# Fitting a minibinder to the helical surface of LOB domain-containing 6

A long, largely nonpolar site poses a problem of fit. Its leucines, valines and aromatic rings offer little hydrogen bonding, so a binder must cover them with side chains of complementary shape while accommodating the charged residues along the edges. The helices of LOB domain-containing 6, from Pentapetalae, presented such a site to a 90-residue minibinder. All structures and binding effects described here were computed rather than measured.

Target sequence: MASSSSNSPCAACKSLRRKCQPECVFAPYFPPDQPQKFANVHKVFGASNVTKLLKELQPHQREDAVNSLAYEAEMRLRDPVYGCVGVISVLQHQLRQLQTDLRYAKSELSKYKNLGHDGLIEASTHHHHHPRST

Starting binder sequence: GIREEIERQIREYKRMKREYEEYLRSSPSDEELEREERRLEEELARSSDPYERRVLRLELQIVRTKQEMRIAVRAFIWTLQILIMRLEAL

Predicted structure:
Amino acid sequence: MASSSSNSPCAACKSLRRKCQPECVFAPYFPPDQPQKFANVHKVFGASNVTKLLKELQPHQREDAVNSLAYEAEMRLRDPVYGCVGVISVLQHQLRQLQTDLRYAKSELSKYKNLGHDGLIEASTHHHHHPRST
Amino acid sequence: GIREEIERQIREYKRMKREYEEYLRSSPSDEELEREERRLEEELARSSDPYERRVLRLELQIVRTKQEMRIAVRAFIWTLQILIMRLEAL
């Protein structure tokens, strides 16, 4: 293979200013074209803690773990107090509101079907007004 | 003492981690949610009834909110794992 210049250090080794060895535990998950991913994880968790975690994991678990830590790191930089717990809380509230709205919408659909289908009640469909239009 | 407080915090983080792991196991998987999302999108594309369309849109929003929830929950589970590891090293 002719080009050795295409073997850049991963984002982690570039940030840590060290040689990227072939067996670098970070290299598969922190490619050099995503420097912010490592920067966030490094700032929030620290490189040594992530190294310990990755070495204790089976290789097939590592990508999910890294992507999850990167997500949490990003959320903590936006909301340092809560991070993902805050996101979870907001989403739980949104889900409950949507489920309430869905129950009402299903009730309205059922009433619509029982009162008149377009092909069954021709004379009354032209005069019926539905004030609930959200 | 300090050691007892550290051990109490480890137990609390482990309890929280187990609860979130159970949530992931007892709720629809990423693949199930993606299939439901595709199905709802197809039904919505074929529907012209405004009452039916409102139901379908709400169902689709619910699926998408659940997808976001799973992402956040997985992220917090790994965060708890790191916190536990840090405390155990003390």
């Amino acid at each position: 293979m002719a080009s050795s210049s295409s073997n850049s250090p991963c984002a982690a080794c570039k940030s840590l200013r060290r040689k990227c060895q072939p067996e670098c535990v970070f290299a598969p998950y922190f490619p050099p074209d995503q420097p912010q991913k490592f920067a966030n994880v490094h700032k929030v968790f620290g490189a040594s803690n992530v190294t310990k975690l990755l070495k204790e994991l089976q290789p097939h678990q590592r990508e999910d773990a890294v992507n999850s830590l990167a997500y949490e790191a990003e959320m903590r930089l936006r909301d340092p107090v809560y991070g993902c717990v805050g996101v979870i809380s907001v989403l739980q509230h949104q889900l409950r509101q949507l489920q309430t709205d869905l129950r009402y919408a299903k009730s309205e659909l059922s009433k619509y079907k029982n009162l008149g289908h377009d092909g069954l009640i021709e004379a009354s469909t032209h005069h019926h007004h539905h004030p609930r239009s959200t | 003492g300090i050691r007892e407080e550290i051990e109490r915090q480890i137990r609390e983080y482990k309890r929280m981690k187990r609860e979130y792991e159970e949530y992931l196991r007892s709720s629809p998987s990423d693949e199930e949610l993606e299939r439901e999302e595709r199905r709802l999108e197809e039904e919505l594309a074929r529907s012209s009834d405004p009452y039916e369309r409102r139901v379908l849109r709400l169902e689709l929003q619910i699926v998408r909110t659940k997808q976001e929830m799973r992402i956040a929950v997985r992220a917090f589970i790994w965060t708890l794992q790191i916190l536990i590891m840090r405390l155990e090293a003390l």

The binder's third helix ran along the site. Its N-terminal end lay near target L109 and Y112, its middle followed a strip formed by target L102, L98, L95 and L91, and its C-terminal portion reached target F45 and L53. Each round altered the best design so far, and substitutions were carried forward only when predicted binding improved.

## The leucine strip and the periphery

In round 1, E68Q gave a predicted target affinity similar to that of the starting design. Glutamate and glutamine both rested against target L91. They have nearly the same shape, and the contact probably depended on their shared methylene groups more than on charge.

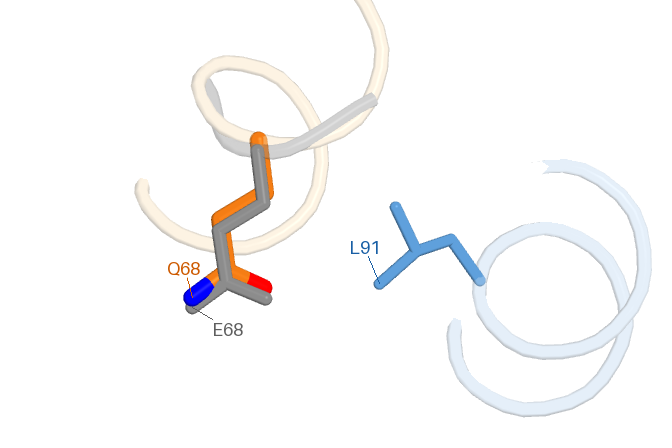
E68Q beside target L91, with the old side chain in gray, the new one in orange and the target in blue. Throughout, dashed lines are the polar contacts of just the one model drawn; the text follows the consensus of the predictions, so the two can differ.

In round 2, I2L was modelled as an equally effective binder. Position 2 lay in the binder's first helix, where neither isomer made lasting contact with the target.

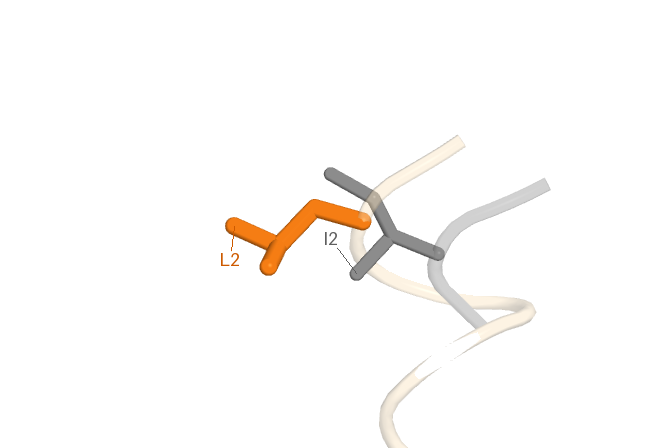
I2L, with no target residue near enough to be drawn.

E59A, in round 3, was expected to leave the stability of the complex about unchanged. The binder's glutamate had lain against target L102 and formed a salt bridge with target K106, whereas alanine only grazed L102. The ion pair apparently contributed little, as is common where water competes for both charges.

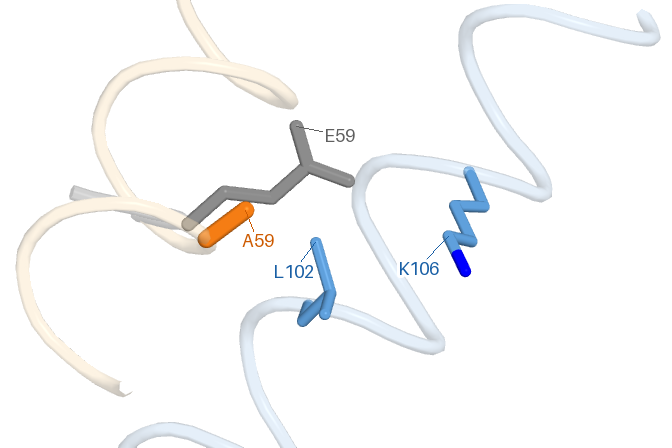
E59A with target L102 and K106.

Round 4 combined E59R+E68Q+R74E, which left the modelled interface about as strong as before. Binder R59 and Q68 still touched target L102 and L91, respectively, but the salt bridges from position 59 to target K106 and from position 74 to target D64 disappeared. Binder E74 merely brushed target S68, and binder A72 gained contact with target I88. Tolerance of both charge reversals suggested that neither bridge was essential.

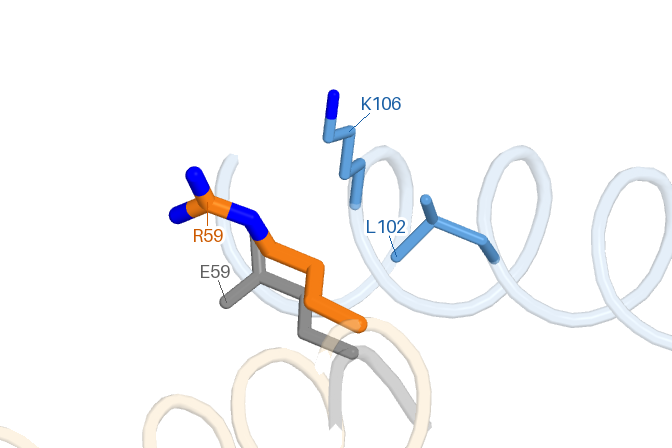
E59R with target L102 and K106.

Computationally, the round 5 binder carrying D49W+R54T+E68R bound comparably to the starting design. In the loop before the third helix, tryptophan spread over target L109, Y112 and K113, a surface that aspartate had scarcely reached. Binder position 54 remained at the fringe of target A105, R68 kept the contact with target L91, and A72 again met target I88. The added contact brought no evident net benefit.

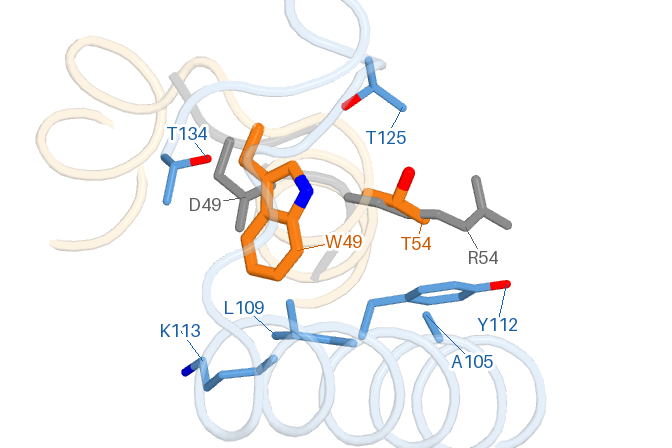
D49W+R54T with nearby target residues, including A105, L109, Y112 and K113.

With K66Y in round 6, predicted affinity was again similar. Tyrosine preserved lysine's contact with target L95 and added a hydrogen bond to target Q99, while binder T65 formed another to target Q94. Such bonds replace bonds to water, which may explain their small effect. The starting design remained the best so far.

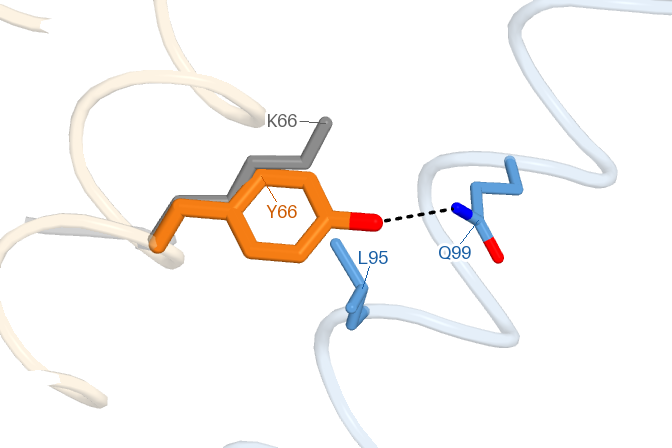
K66Y with target L95 and Q99.

## The patch around target F45 and L53

In round 7, I82F was predicted to be a stronger binder and became the best design so far. Near the end of the third helix, isoleucine had touched target F45, L53 and L69. Phenylalanine kept these partners and also reached target N49. Nearby, binder W78 exchanged target L53 and L69 for D64, and binder M85 gained target E56. The ring probably fitted this largely nonpolar patch better in this design, although the adjustments of its neighbors may also have helped.

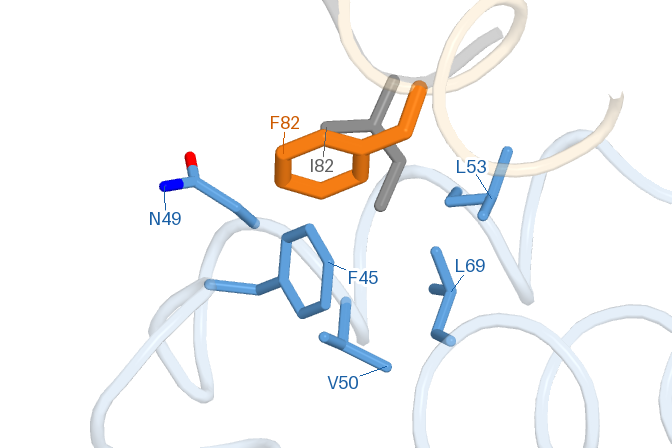
I82F among target F45, N49, V50, L53 and L69.

F82A, in round 8, was expected to weaken the complex. Of the ring's contacts, only a faint one with target L69 survived. Binder W78 also lost target D64, although M85 picked up target K52. A methyl group was presumably too small to cover the patch, and F82 was retained.

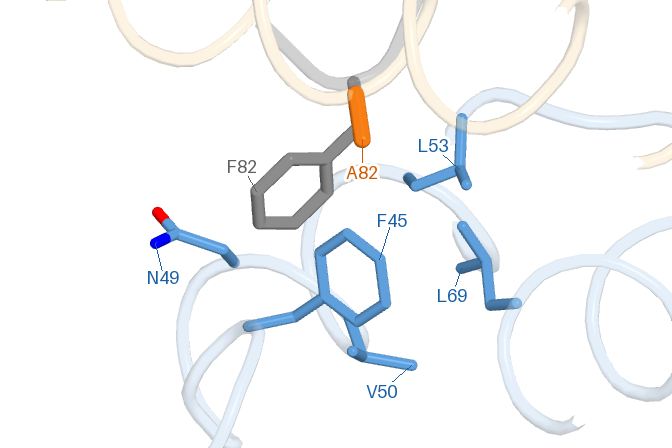
F82A among target F45, N49, V50, L53 and L69.

Round 9 introduced T65I+T79R+M85E, which weakened the modelled interface and was discarded. Binder I65 kept target L91 and L95 and added Q94. However, R79 lost threonine's packing and hydrogen bond with target E72, and E85 lost methionine's contacts with target L53 and E56. Binder M69, A75 and W78 also shed contacts. Arginine may have been too long for its space, and glutamate ill suited to a leucine flanked by an acid, but the effects could not be separated.

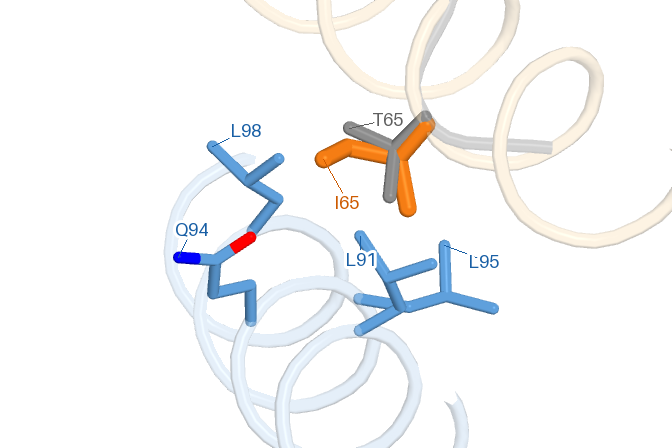
T65I near target L91, Q94, L95 and L98, with the earlier binder superimposed on the variant's pose.

In round 10, the binder carrying E68M+F76L+M85V compared favorably in computed binding, and all three substitutions were carried forward. M68 placed a nonpolar side chain against target L91. L76 retained target V85 and I88 while giving up C84, and binder V85 added target K52 to L53 and E56. Elsewhere, binder A72 replaced Y20 as a partner of target I88, binder T79 lost its hydrogen bond to target E72, and binder E88 approached the similarly charged target E56. Better nonpolar fit plausibly outweighed these costs, but no single substitution could be credited.

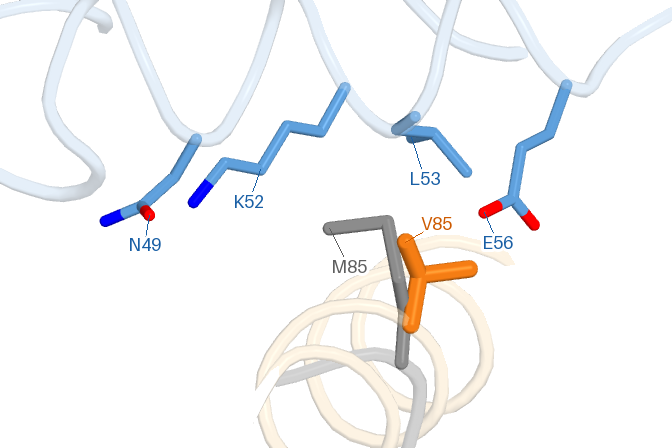
M85V with target N49, K52, L53 and E56.

## The surfaces around target A65 and L109

For Y51N+R54N+W78I in round 11, predicted affinity was far lower than for the best design so far. Binder W78 had lain against target L57, Q61, D64, A65 and S68, whereas isoleucine found no stable partner. Binder N51 kept only traces of tyrosine's contact with target L109 and Y112 and lost E108, while position 54 stayed marginal. The binder shifted, bringing its I2 against target F45, N49 and V50 and losing contacts in the middle of the third helix. Removal of either aromatic ring could have contributed.

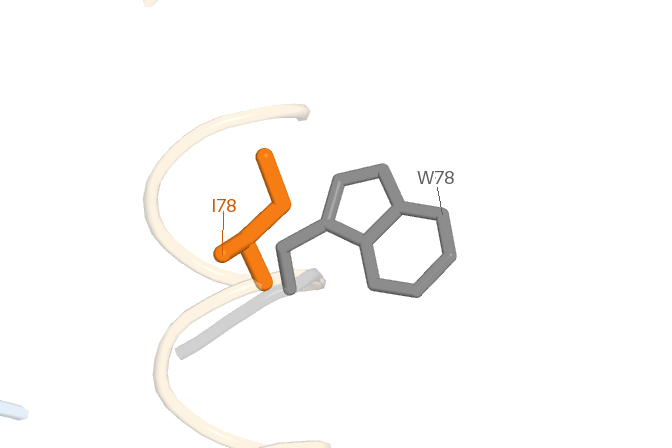
W78I, with the earlier binder superimposed on the variant's pose and no target residue near enough to be drawn.

As a variant of the round 10 design, D49I in round 12 was modelled as an equally effective binder. Aspartate and isoleucine both leaned on target Y112, so the more hydrophobic loop residue acquired no new partner.

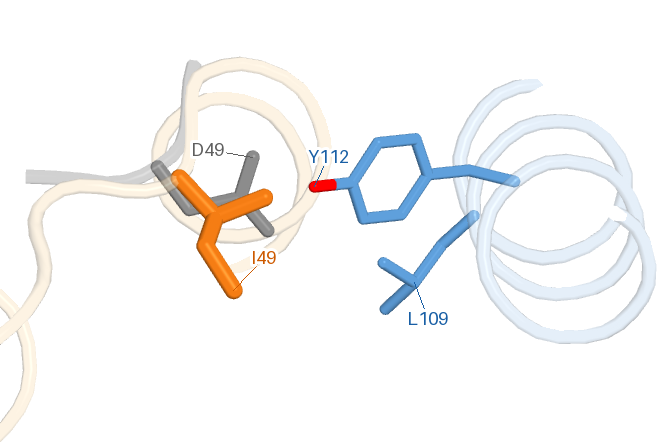
D49I with target L109 and Y112.

Y51V+L58I+F82V, in round 13, was expected to leave the complex about as stable. Binder V51 preserved contact with target E108, L109 and Y112, and I58 added target L98 to D101 and L102. Binder V82 lost target N49 and V50 but held F45, L53 and L69, while W78 moved from target Q61 and D64 onto L53 and L69. Neither position 51 nor 82 therefore seemed to require a ring in this combination, perhaps partly because tryptophan compensated for the smaller residue at 82.

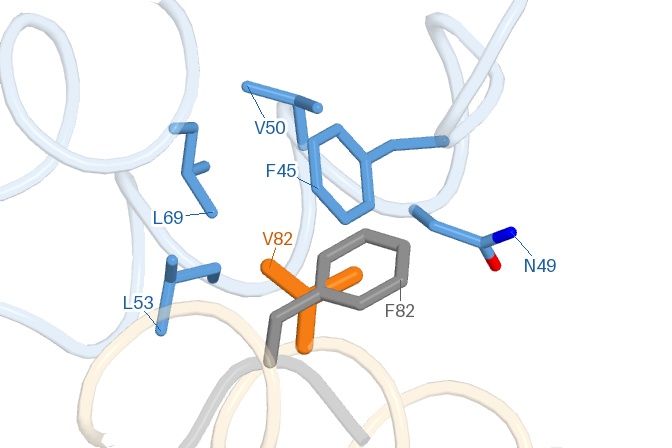
F82V among target F45, N49, V50, L53 and L69.

In round 14, E52I left the strength of the modelled interface essentially intact. Near the start of the third helix, isoleucine settled against target L109, which glutamate had only skimmed. As with the neighboring loop, extra nonpolar contact here seemed to matter little.

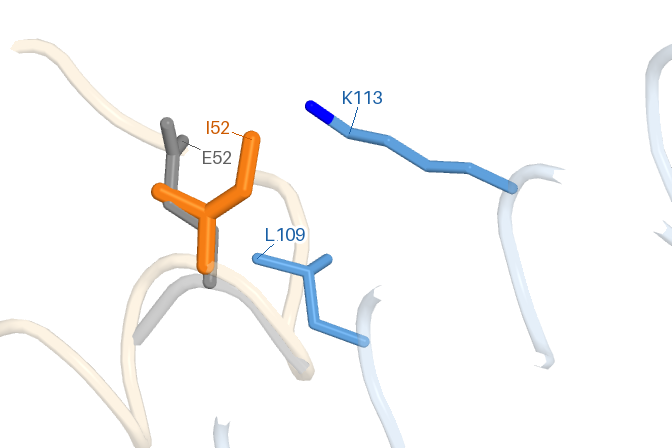
E52I with target L109 and K113.

## The central face and its ends

Computationally, the round 15 binder carrying I62H+A75S+L76A bound far less favorably than the best design so far. H62 kept target L98 and L102 but lost L95 and Q99. S75 formed a hydrogen bond to the backbone of target S68 but lost target Y71. A76 only grazed target C84 and I88, where leucine had rested on target V85 and I88. The binder shifted, and its T65, K66 and W78 also lost contacts. Reduced nonpolar packing along the helix was a likely cause, though each substitution's share was unknown.

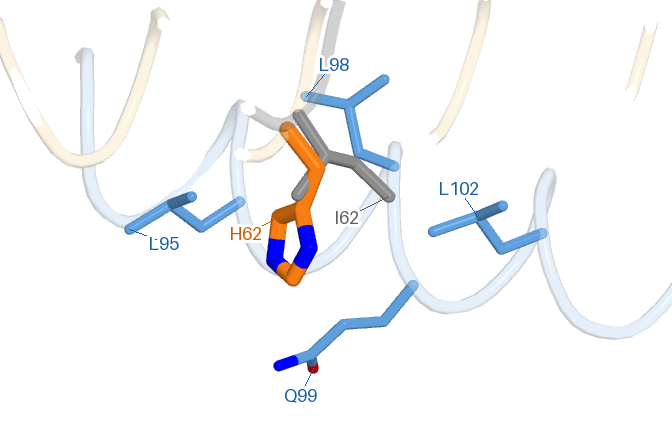
I62H with target L95, L98, Q99 and L102.

With W78K in round 16, predicted affinity was far lower. Lysine maintained none of tryptophan's contacts, even though target D64 offered an opposite charge. The binder changed position, bringing its Y13 and M16 onto target V81. As in round 11, binder T65, I71 and A72 parted from target L91, Y71 and I88, respectively. This single substitution isolated the importance of W78, and the similar behavior of the isoleucine variant suggested that the broad indole ring held the helix in place.

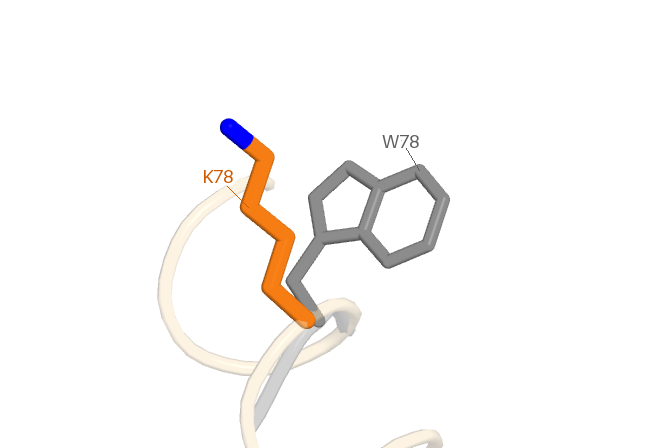
W78K, with the earlier binder superimposed on the variant's pose and no target residue near enough to be drawn.

In round 17, I62F was predicted to bind as effectively as the best design so far. Phenylalanine kept target L95, L98 and Q99 while losing L102. Position 62 could thus accommodate a ring, so any harm from histidine in round 15 more likely came from polarity than from size.

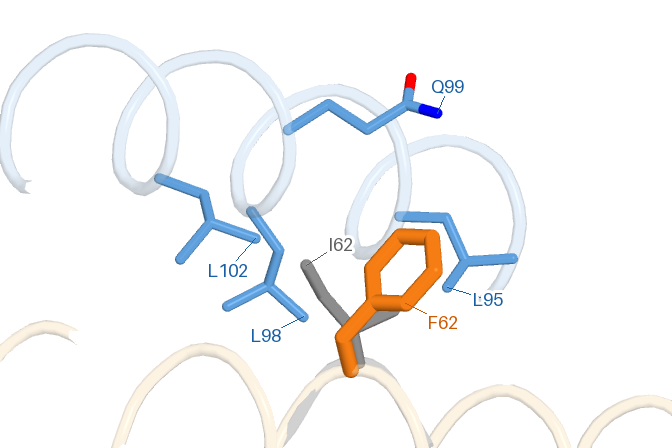
I62F with target L95, L98, Q99 and L102.

D49F+R54L+R86E, in round 18, was expected to leave binding about unchanged. Binder F49 reached target L109 as well as Y112, and L54 made fuller contact with target A105. At the other end of the helix, E86 kept arginine's contact with target N49 and added a hydrogen bond to it. These peripheral gains gave no clear advantage and were not kept.

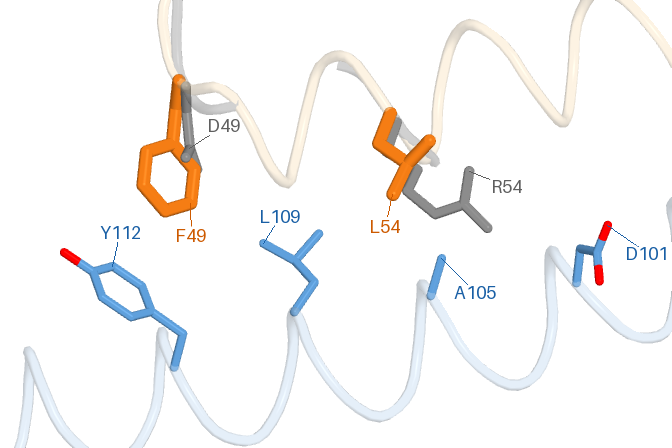
D49F+R54L with target D101, A105, L109 and Y112.

## The interface as a whole

The best design overall came from round 10 and carried E68M+F76L+I82F+M85V. It was predicted to bind far better than the starting design, and its interface was modelled with confidence.

Final binder sequence: GIREEIERQIREYKRMKREYEEYLRSSPSDEELEREERRLEEELARSSDPYERRVLRLELQIVRTKQMMRIAVRALIWTLQFLIVRLEAL

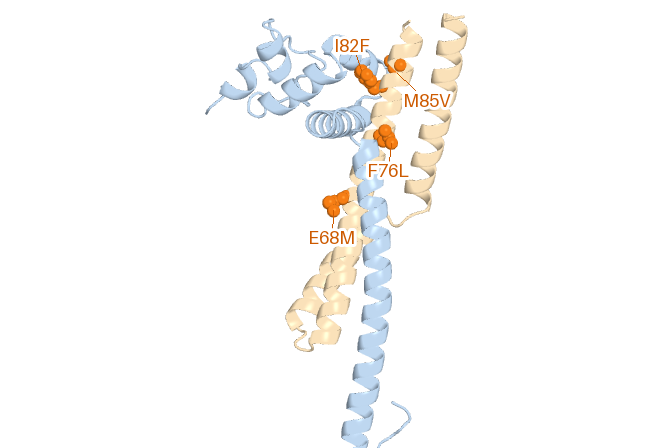
The final complex, with the target in pale blue, the binder in pale orange and the side chains that differ from the start as orange spheres.

The predictions favored a long helix with a continuous nonpolar face, anchored by tryptophan at binder position 78 against target L57, A65 and S68. Position 82 needed a hydrophobic side chain able to reach target F45, L53 and L69. Phenylalanine improved on isoleucine, valine sufficed in one combination, and alanine fell short. Binder M68, L76 and V85 were favored as a set, while isoleucine or phenylalanine at 62 suited the leucine strip. Binder V55, M69, I71 and A72 also lined the interface but were never varied.

The models argued most clearly against replacing W78. They also disfavored combining polar residues at binder positions 62 and 75 with alanine at 76, and a combination that placed charges at 79 and 85. The salt bridges from binder positions 59 and 74 appeared dispensable, and added hydrophobic bulk at 49, 52 and 54 brought little predicted gain.